The target was a DUF2249 domain-containing protein from Mycobacteriaceae.

Target sequence: MSEAELDARVLPRSEKHKTIFATFAELAAGESFVLLNDHEPEPLRLEFEREHPGSYGWEDLERGAGRGALWRTRISRLSSTAVPWILTDTTTTGDGTARSS

Starting antibody Fv, with heavy (HC) and light (LC) chains each numbered sequentially: VH: EVQLQESGPSLVKPSQTLSLTCSVTGDSITNGYWSWIRKFPGNKLEYMGYILYNGNTEYHPSLKSRISITRDTSKNQHYLQLSSVTTEDTATYYCANTLLSYWGEGTLVTVSA VL: DIVLTQSPATLSVTPGDSVSLSCRASQSILIHLHWYQQKSHESPRLLIKYAKILQSGIPSRFSGSGSGTDFTLSINSVETEDFGMYFCQQSSNTPYTFGGGTKLEIK

This is the structural model for those sequences.
């Protein structure tokens, strides 16, 4: 079936960030949506890296040629395999290894 | 306040082209996207298609061979053309900017011999 | 195409009752579901966007819930001005589609 899309080109600027992150929050592990945008979403990718390190996927599906062209990006919720390593140093046997699932 | 108003003929004969105009005030049609929706007898709504701020269009697949949405940014108007109409195209036609939650008043178009 | 199924088709109530209107999608649309009200001889009015976000000027007795495939519009203590048609619409995938509507009418 077709993958769910979120077209940021039609959202008011004040709603873009919260709508994108609300959409991400509703993904089950392994699910994704496609973000449509009219510019390279690098600031957004950096925000995902800060807020969801190791737990989001990012795949360029279509890169625009210049300003205003269509950009399509698949944003995924990865499985909850990453254990924050800061949590493992207080409750584990001490090797500090991050685990994945 | 954004206002939209549809205009065009209320009666069209089968096989002709239905042509409607949406006049927009209070916002520029170069912002967001601008849609045509129709409501059939029996309260069934169909999203016909839209034109984006950059002029690109998206059409319902069942209409793709007959529909054209265009615009004139100097007049702040967008247009619907639906060719080869039949009585099945009888409906109330709305223009809308669903991003901003504004709809026109709607115009009933009857296709009848 | 994504099919939206609204139920019930008609809901007859007395003013003051609280009601829930259902919209079910044929596949997950995440939160990309919007609710409209259309009263007799009026154009549709957006009530709720993205499943839960109440629009400015819409009374707080309206609320939306759900995600994925199952969505609900709730009206707490229906008022006489609320009678009319209610439609859900998805913007997850083109073609965008509407549900068949629920008629809210006086008992």
């Amino acid at each position: 079936m077709s993958e769910a899309e979120l077209d940021a080109r039609v959202l008011p600027r004040s709603e873009k960030h919260k709508t994108i992150f609300a959409t991400f929050a509703e993904l089950a592990a392994g699910e994704s949506f496609v973000l449509l945008n009219d510019h390279e979403p690098e600031p957004l990718r950096l925000e995902f890296e800060r807020e969801h390190p190791g737990s989001y996927g990012w795949e360029d599906l279509e890169r625009g040629a210049g300003r205003g062209a269509l950009w399509r990006t698949r944003i995924s919720r990865l499985s909850s395999t990453a254990v924050p390593w800061i949590l493992t140093d207080t409750t584990t046997t001490g090797d500090g290894t991050a685990r994945s699932s | 306040e954004v206002q939209l108003q549809e205009s065009g003929p209320s009666l069209v004969k089968p096989s002709q082209t239905l042509s409607l105009t949406c006049s927009v005030t209070g916002d520029s049609i170069t912002n967001g996207y601008w849609s045509w929706i129709r409501k059939f007898p029996g309260n069934k709504l169909e999203y016909m298609g839209y034109i984006l701020y950059n002029g690109n269009t998206e059409y319902h697949p069942s209409l793709k061979s007959r529909i054209s949405i265009t615009r004139d940014t100097s007049k702040n108007q967008h247009y619907l053309q639906l060719s080869s109409v039949t009585t099945e195209d009888t409906a109330t036609y709305y223009c809308a900017n669903t991003l901003l939650s504004y709809w026109g008043e709607g115009t009933l178009v009857t296709v009848s011999a | 195409d994504i099919v939206l199924t609204q139920s019930p088709a008609t809901l007859s109530v007395t003013p003051g009752d609280s009601v829930s209107l259902s919209c079910r999608a044929s596949q997950s649309i995440l939160i990309h579901l919007h609710w409209y009200q259309q009263k007799s001889h009026e154009s549709p009015r957006l009530l709720i966007k993205y499943a839960k976000i109440l629009q400015s000027g819409i009374p707080s007795r309206f609320s939306g819930s759900g995600s994925g495939t199952d969505f609900t519009l709730s009206i707490n203590s229906v008022e006489t001005e609320d009678f009319g048609m209610y439609f859900c619409q998805q913007s997850s995938n083109t073609p965008y589609t509407f549900g068949g509507g629920t008629k809210l009418e006086i008992k």

Every structure and every effect on binding described here came from computation, not from an experiment.

## Variant 1: LC K52E and LC S92D

LC K52 only grazed target E26, while LC S92 made a backbone-to-backbone hydrogen bond with target E5. The binding prediction for making both acidic was a large loss. The model could not place the complex reliably. Added negative charge near those glutamates may have been repulsive, though neither mutation was tested alone.

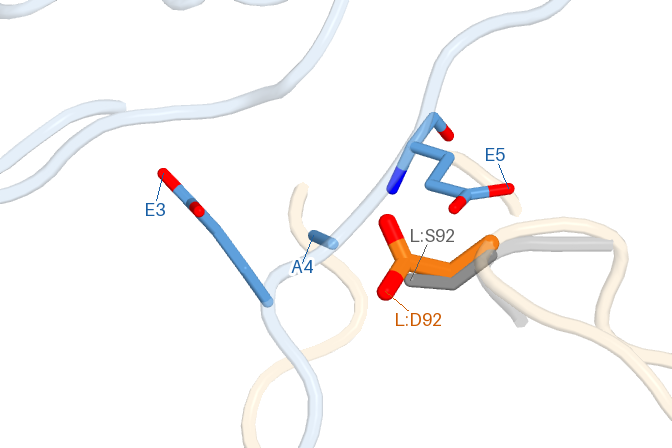
LC S92D, overlaid on the earlier pose near target E3, A4 and E5, with the old side chain gray, the new one orange and the target blue. Dashes in these pictures mark polar contacts in a single prediction; the text follows the consensus of the predictions, so the two can differ.

## Variant 2: HC L100G

This mutation removed a CDR-H3 side chain that had no consistent target contact. Of the two, the baseline (still the starting design) was the better predicted binder. HC T98 gained packing against target V10, but LC N93 lost its hydrogen bond to target S2. The leucine may have supported the interface indirectly.

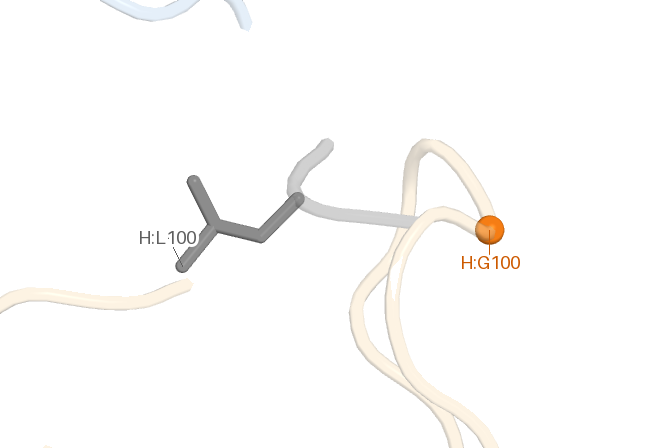
HC L100G, with the old binder overlaid on the new pose and no target residue close enough to draw.

## Variant 3: LC S92N

Asparagine replaced the serine whose backbone bonded to target E5. The predicted consequence for complex formation was a large loss. No dependable pose emerged. Since asparagine is neutral, extra size may have been a problem here even without charge.

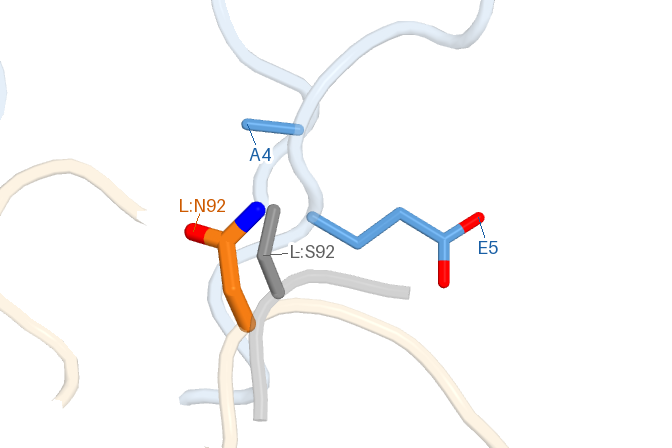
LC S92N beside target A4 and E5.

## Variant 4: LC S92T

Threonine kept the hydroxyl of the same serine next to target E5 and added a methyl group. With it in place, the target was predicted to be engaged less well than by the baseline. The pose was again uncertain, but the result suggested little tolerance for even a small branch.

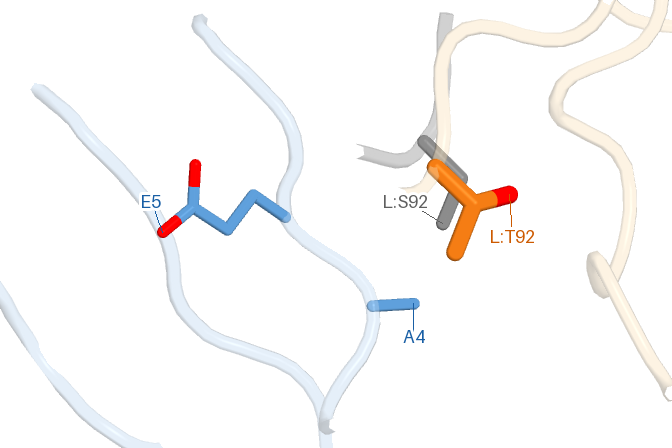
LC S92T beside target A4 and E5.

## Variant 5: HC Y33L and LC L30R

HC Y33 rested against target V10, and LC L30 nestled among target A4, L27 and F33. Predicted binding moved sharply downward. The complex could not be modelled with confidence. Putting arginine into a hydrophobic patch was a plausible cause, although losing the HC aromatic ring could also have mattered.

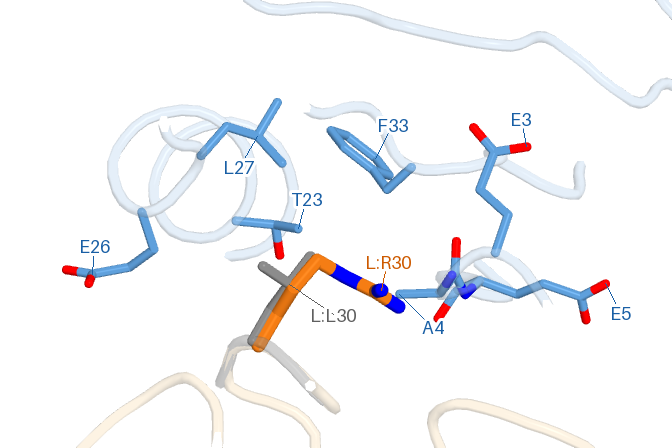
LC L30R, overlaid on the earlier pose, among target residues including A4, L27 and F33.

## Variant 6: HC Y53M

In CDR-H2, HC Y53 lay against target R9 and hydrogen-bonded to target D38. The computed binding call for methionine was a gain, making this the new baseline.

Methionine itself made no lasting contact. Elsewhere, HC Y33 reached target R9, HC T98 met target V10, and LC S92 gained a hydrogen bond to the target E5 backbone, while LC S67 lost its bond to target E26. The benefit may have come from this wider resettling.

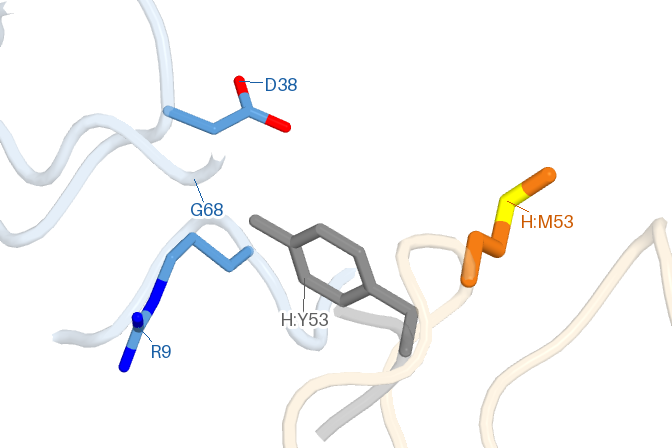
HC Y53M with target R9, D38 and G68.

## Variant 7: HC Y50P

In the new baseline, HC Y50 hydrogen-bonded to target D7 and touched target V10. Between that design and the proline variant, the prediction favored the baseline by far. Proline kept neither contact, and its constrained backbone may also have distorted CDR-H2.

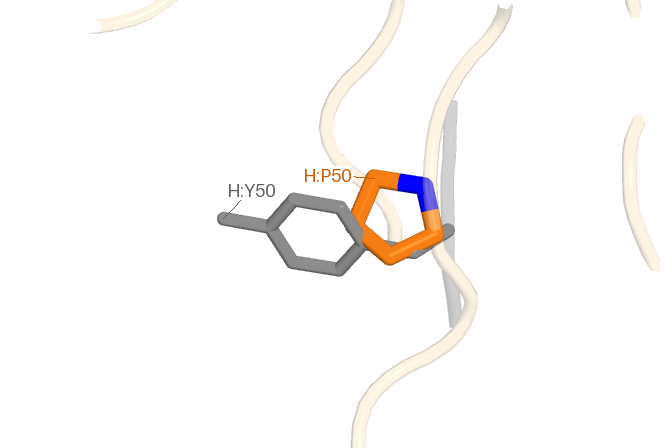
HC Y50P, with the old binder overlaid on the new pose and no target residue near enough to show.

## Variant 8: LC S91G

This mutation stripped the side chain from a CDR-L3 serine that only brushed target E5. Its modelled effect on complex formation was a loss. Glycine still brushed that glutamate, but neighboring LC S92 lost its backbone-to-backbone bond there, perhaps because the loop became more flexible.

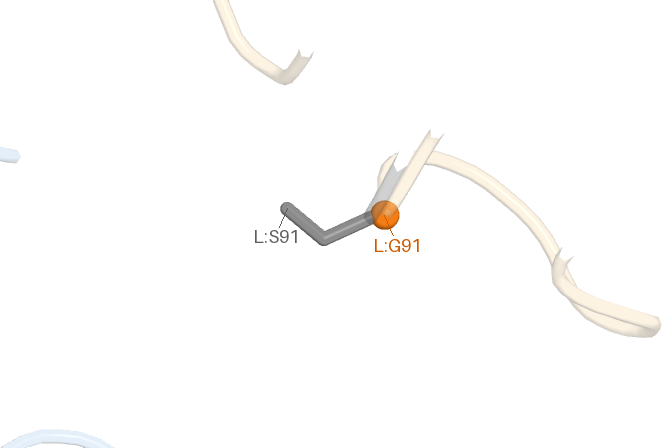
LC S91G, with no target residue close enough to draw.

## Variant 9: HC Y50R

Arginine replaced the tyrosine that contacted target D7 and V10. With this change, predicted engagement of the target was far worse than the baseline's. The arginine formed a salt bridge with target D7 but also sat near positively charged target R9, and HC L52 lost its packing against that residue. Repulsion and the missing ring probably outweighed the new ion pair.

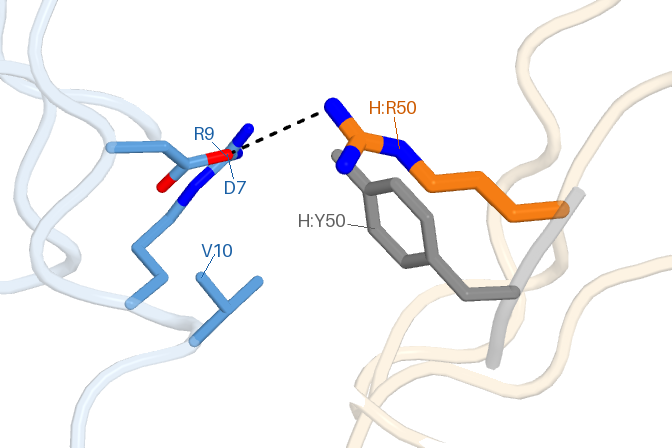
HC Y50R with target D7, R9 and V10.

## Variant 10: HC L99H

HC L99, in CDR-H3, packed against target L11 and P12. Histidine sent predicted binding downward. It retained only the proline contact, while LC Y50 picked up target L11. A polar ring seemed a poorer match than leucine for this nonpolar stretch.

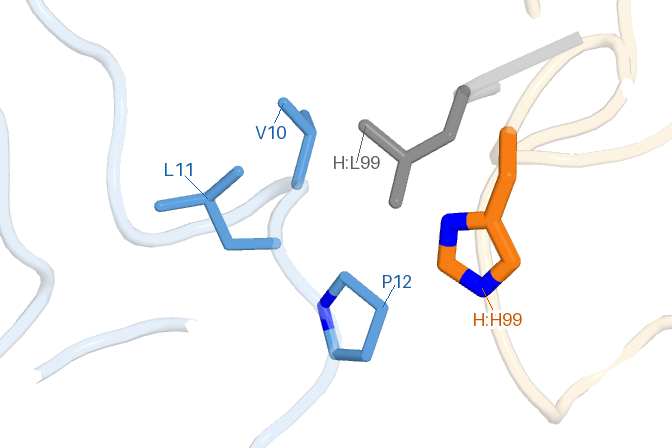
HC L99H with target V10, L11 and P12.

## Variant 11: LC H32N

LC H32, in CDR-L1, touched target L6 and T23 and hydrogen-bonded to the latter. The binding prediction for asparagine was a gain, and the mutation joined HC Y53M in the baseline.

Asparagine hydrogen-bonded to the backbone of target E5, and LC L30 now reached target T23, with some reshuffling around target V10 and L11. The smaller amide probably suited the exposed backbone while letting the loop settle closer.

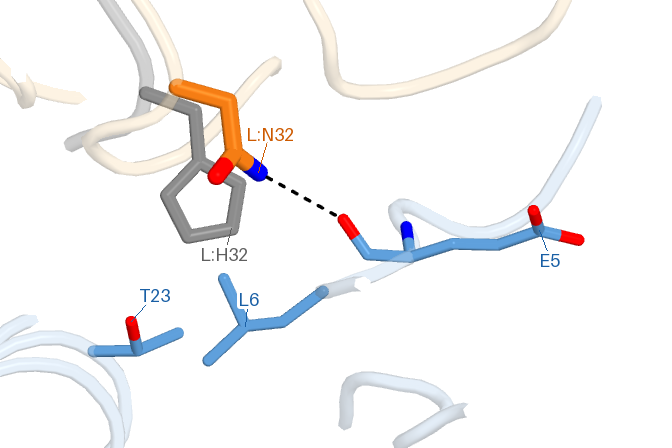
LC H32N with target E5, L6 and T23.

## Variant 12: HC Y50M and LC S92V

By now HC Y50 only skimmed target D7, while LC S92 still paired with the backbone of target E5. Of baseline and double mutant, the baseline was much the better predicted binder.

Methionine grazed target V10, valine packed against target A4 and E5, and HC E58 gained a salt bridge to target R9. However, LC positions 32, 92 and 93 lost their hydrogen bonds to the target backbone. That looked like a poor trade, though the blame could not be assigned to either mutation.

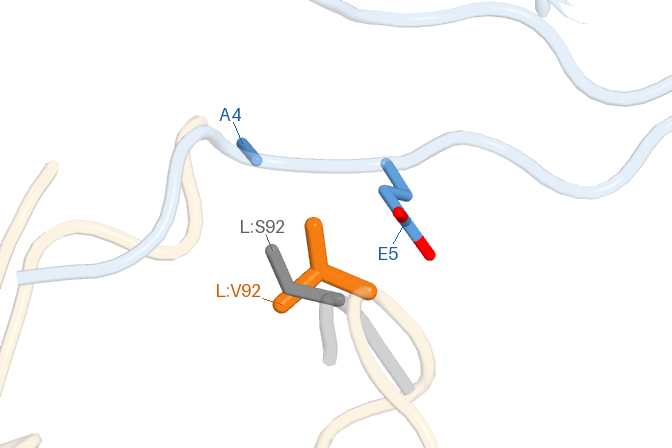
LC S92V beside target A4 and E5.

## Variant 13: HC T98D

Aspartate replaced a threonine that leaned on target V10. The computed consequence for complex formation was essentially no difference, so the baseline stayed. Aspartate made no stable contact, and HC L99 lost its packing against target V10 and P12. Those contacts apparently contributed little in this setting.

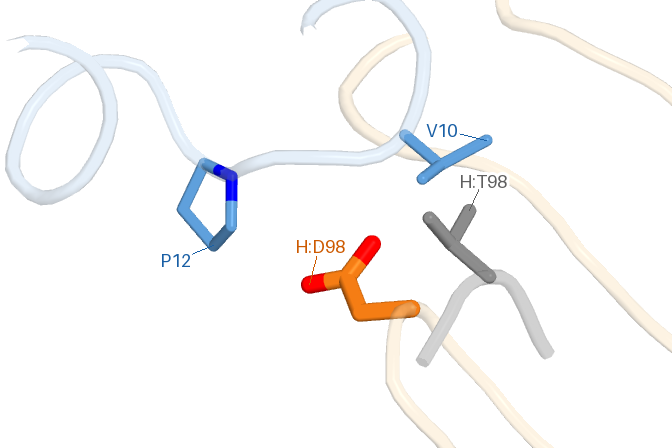
HC T98D with target V10 and P12.

## Variant 14: HC L99F and LC Y96D

HC L99 contacted target V10 and P12, while LC Y96 scarcely reached target D7. With both mutations in place, the target was predicted to be held less well than by the baseline. Phenylalanine packed against target V10 and L11, and aspartate found no steady partner. Either the bulkier ring or an acid near target D7 could have been responsible.

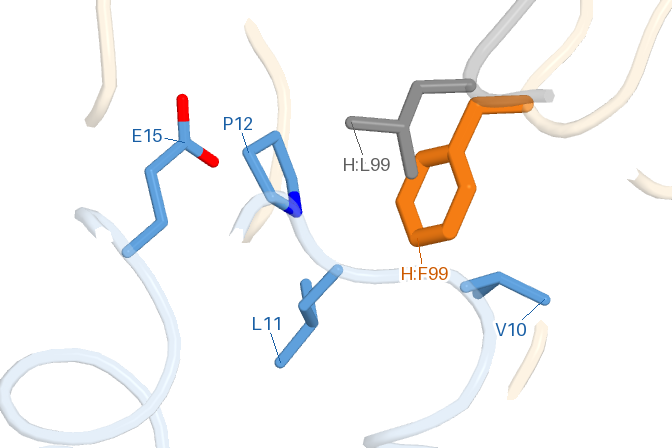
HC L99F with target V10, L11, P12 and E15.

## Variant 15: LC N93S

LC N93 hydrogen-bonded to target S2 and to the backbone of target E3. With serine, expected binding went down. The bond to target S2 survived, but the backbone bond did not, probably because serine was too short. HC L99 also slipped off target V10.

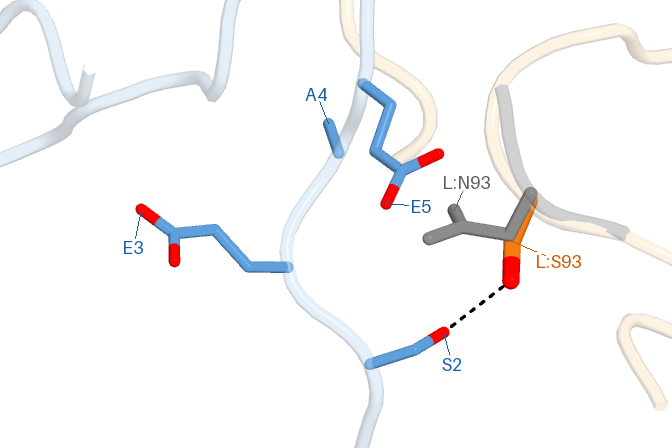
LC N93S with target S2, E3, A4 and E5.

## Variant 16: HC M53Y and LC S91G

This variant restored tyrosine in place of HC M53, which had no persistent contact, and removed the LC serine that brushed target E5. The computed binding call was a gain, and both mutations entered the baseline alongside LC H32N.

Tyrosine recovered its packing against target R9 and its hydrogen bond to target D38. Glycine made no steady contact, HC L99 left target V10 and P12, and LC S92 lost its backbone-to-backbone bond. Earlier, tyrosine had trailed methionine and glycine had trailed serine, so their effects seemed to depend on each other or on LC H32N. The contacts did not explain the reversal.

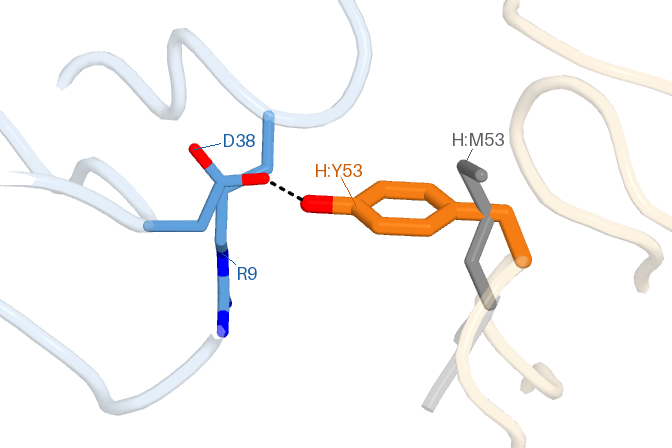
HC M53Y with target R9 and D38.

## Variant 17: LC I31L

LC I31 lay against A22, T23 and E26 on a target helix. Between baseline and variant, neither was the clearly better predicted binder, and isoleucine stayed. Leucine lost the target T23 contact while LC K52 gained a salt bridge to target E26, changes that may have offset each other.

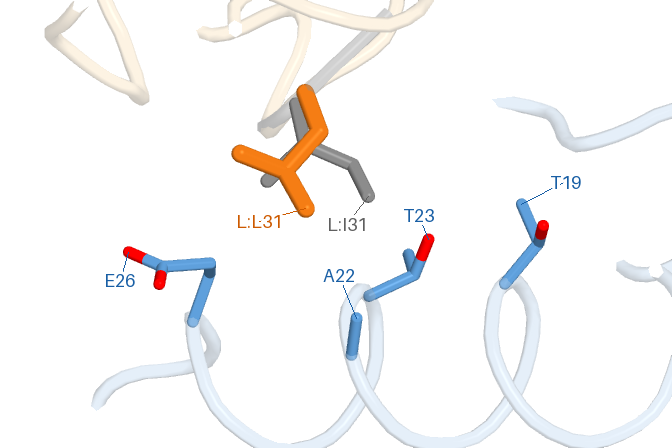
LC I31L with target T19, A22, T23 and E26.

## What this target wanted

The best design was variant 16, with a confidently modelled interface and far better predicted binding than the start. Because HC Y53 had been restored, it differed from the starting design only by LC H32N and LC S91G.

Final sequence: VH: EVQLQESGPSLVKPSQTLSLTCSVTGDSITNGYWSWIRKFPGNKLEYMGYILYNGNTEYHPSLKSRISITRDTSKNQHYLQLSSVTTEDTATYYCANTLLSYWGEGTLVTVSA VL: DIVLTQSPATLSVTPGDSVSLSCRASQSILINLHWYQQKSHESPRLLIKYAKILQSGIPSRFSGSGSGTDFTLSINSVETEDFGMYFCQQGSNTPYTFGGGTKLEIK

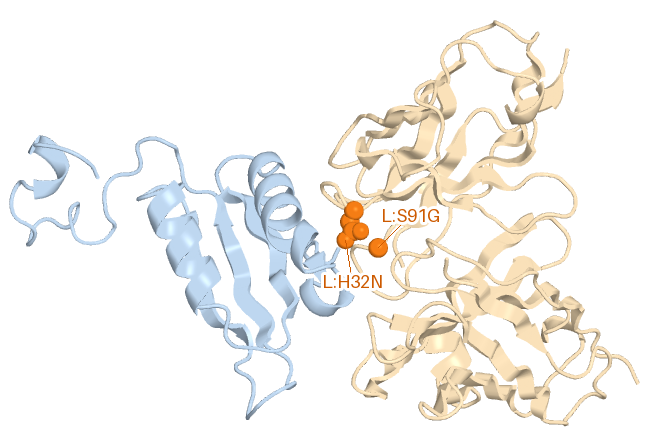
The final complex, with the target pale blue, the binder pale orange and the side chains changed by LC H32N and LC S91G as orange spheres.

The predictions favored a light chain that hydrogen-bonded along the target's N-terminal backbone, with LC Q27 at target S2, LC N93 at target E3 and LC S92 at target E5. Serine beat every replacement tried at LC 92, and asparagine beat serine at LC 93. Smaller residues at LC 32 and 91 featured in the best design, although neither was among its main contacts and the glycine was unfavorable when tried alone.

Nonpolar packing complemented those bonds. LC L30 sat against target A4, T23, L27 and F33, either isoleucine or leucine served at LC 31, and LC Y50 covered target L11 and T19. LC K49 and LC S67 supplied polar partners for target E15 and E26. On the heavy chain, Y33 and T98 met target V10, and Y53 met target R9 and D38, though HC 53 and 98 both tolerated a substitution.

The predictions disfavored enlarging LC S92, replacing HC Y50 or HC L99, and cutting HC L100 to glycine. More tentatively, they argued against charge in the hydrophobic patch around LC L30 or beside a like charge on the target. Above all, they favored judging mutations in context, since one that lowered predicted binding alone later belonged to the best design.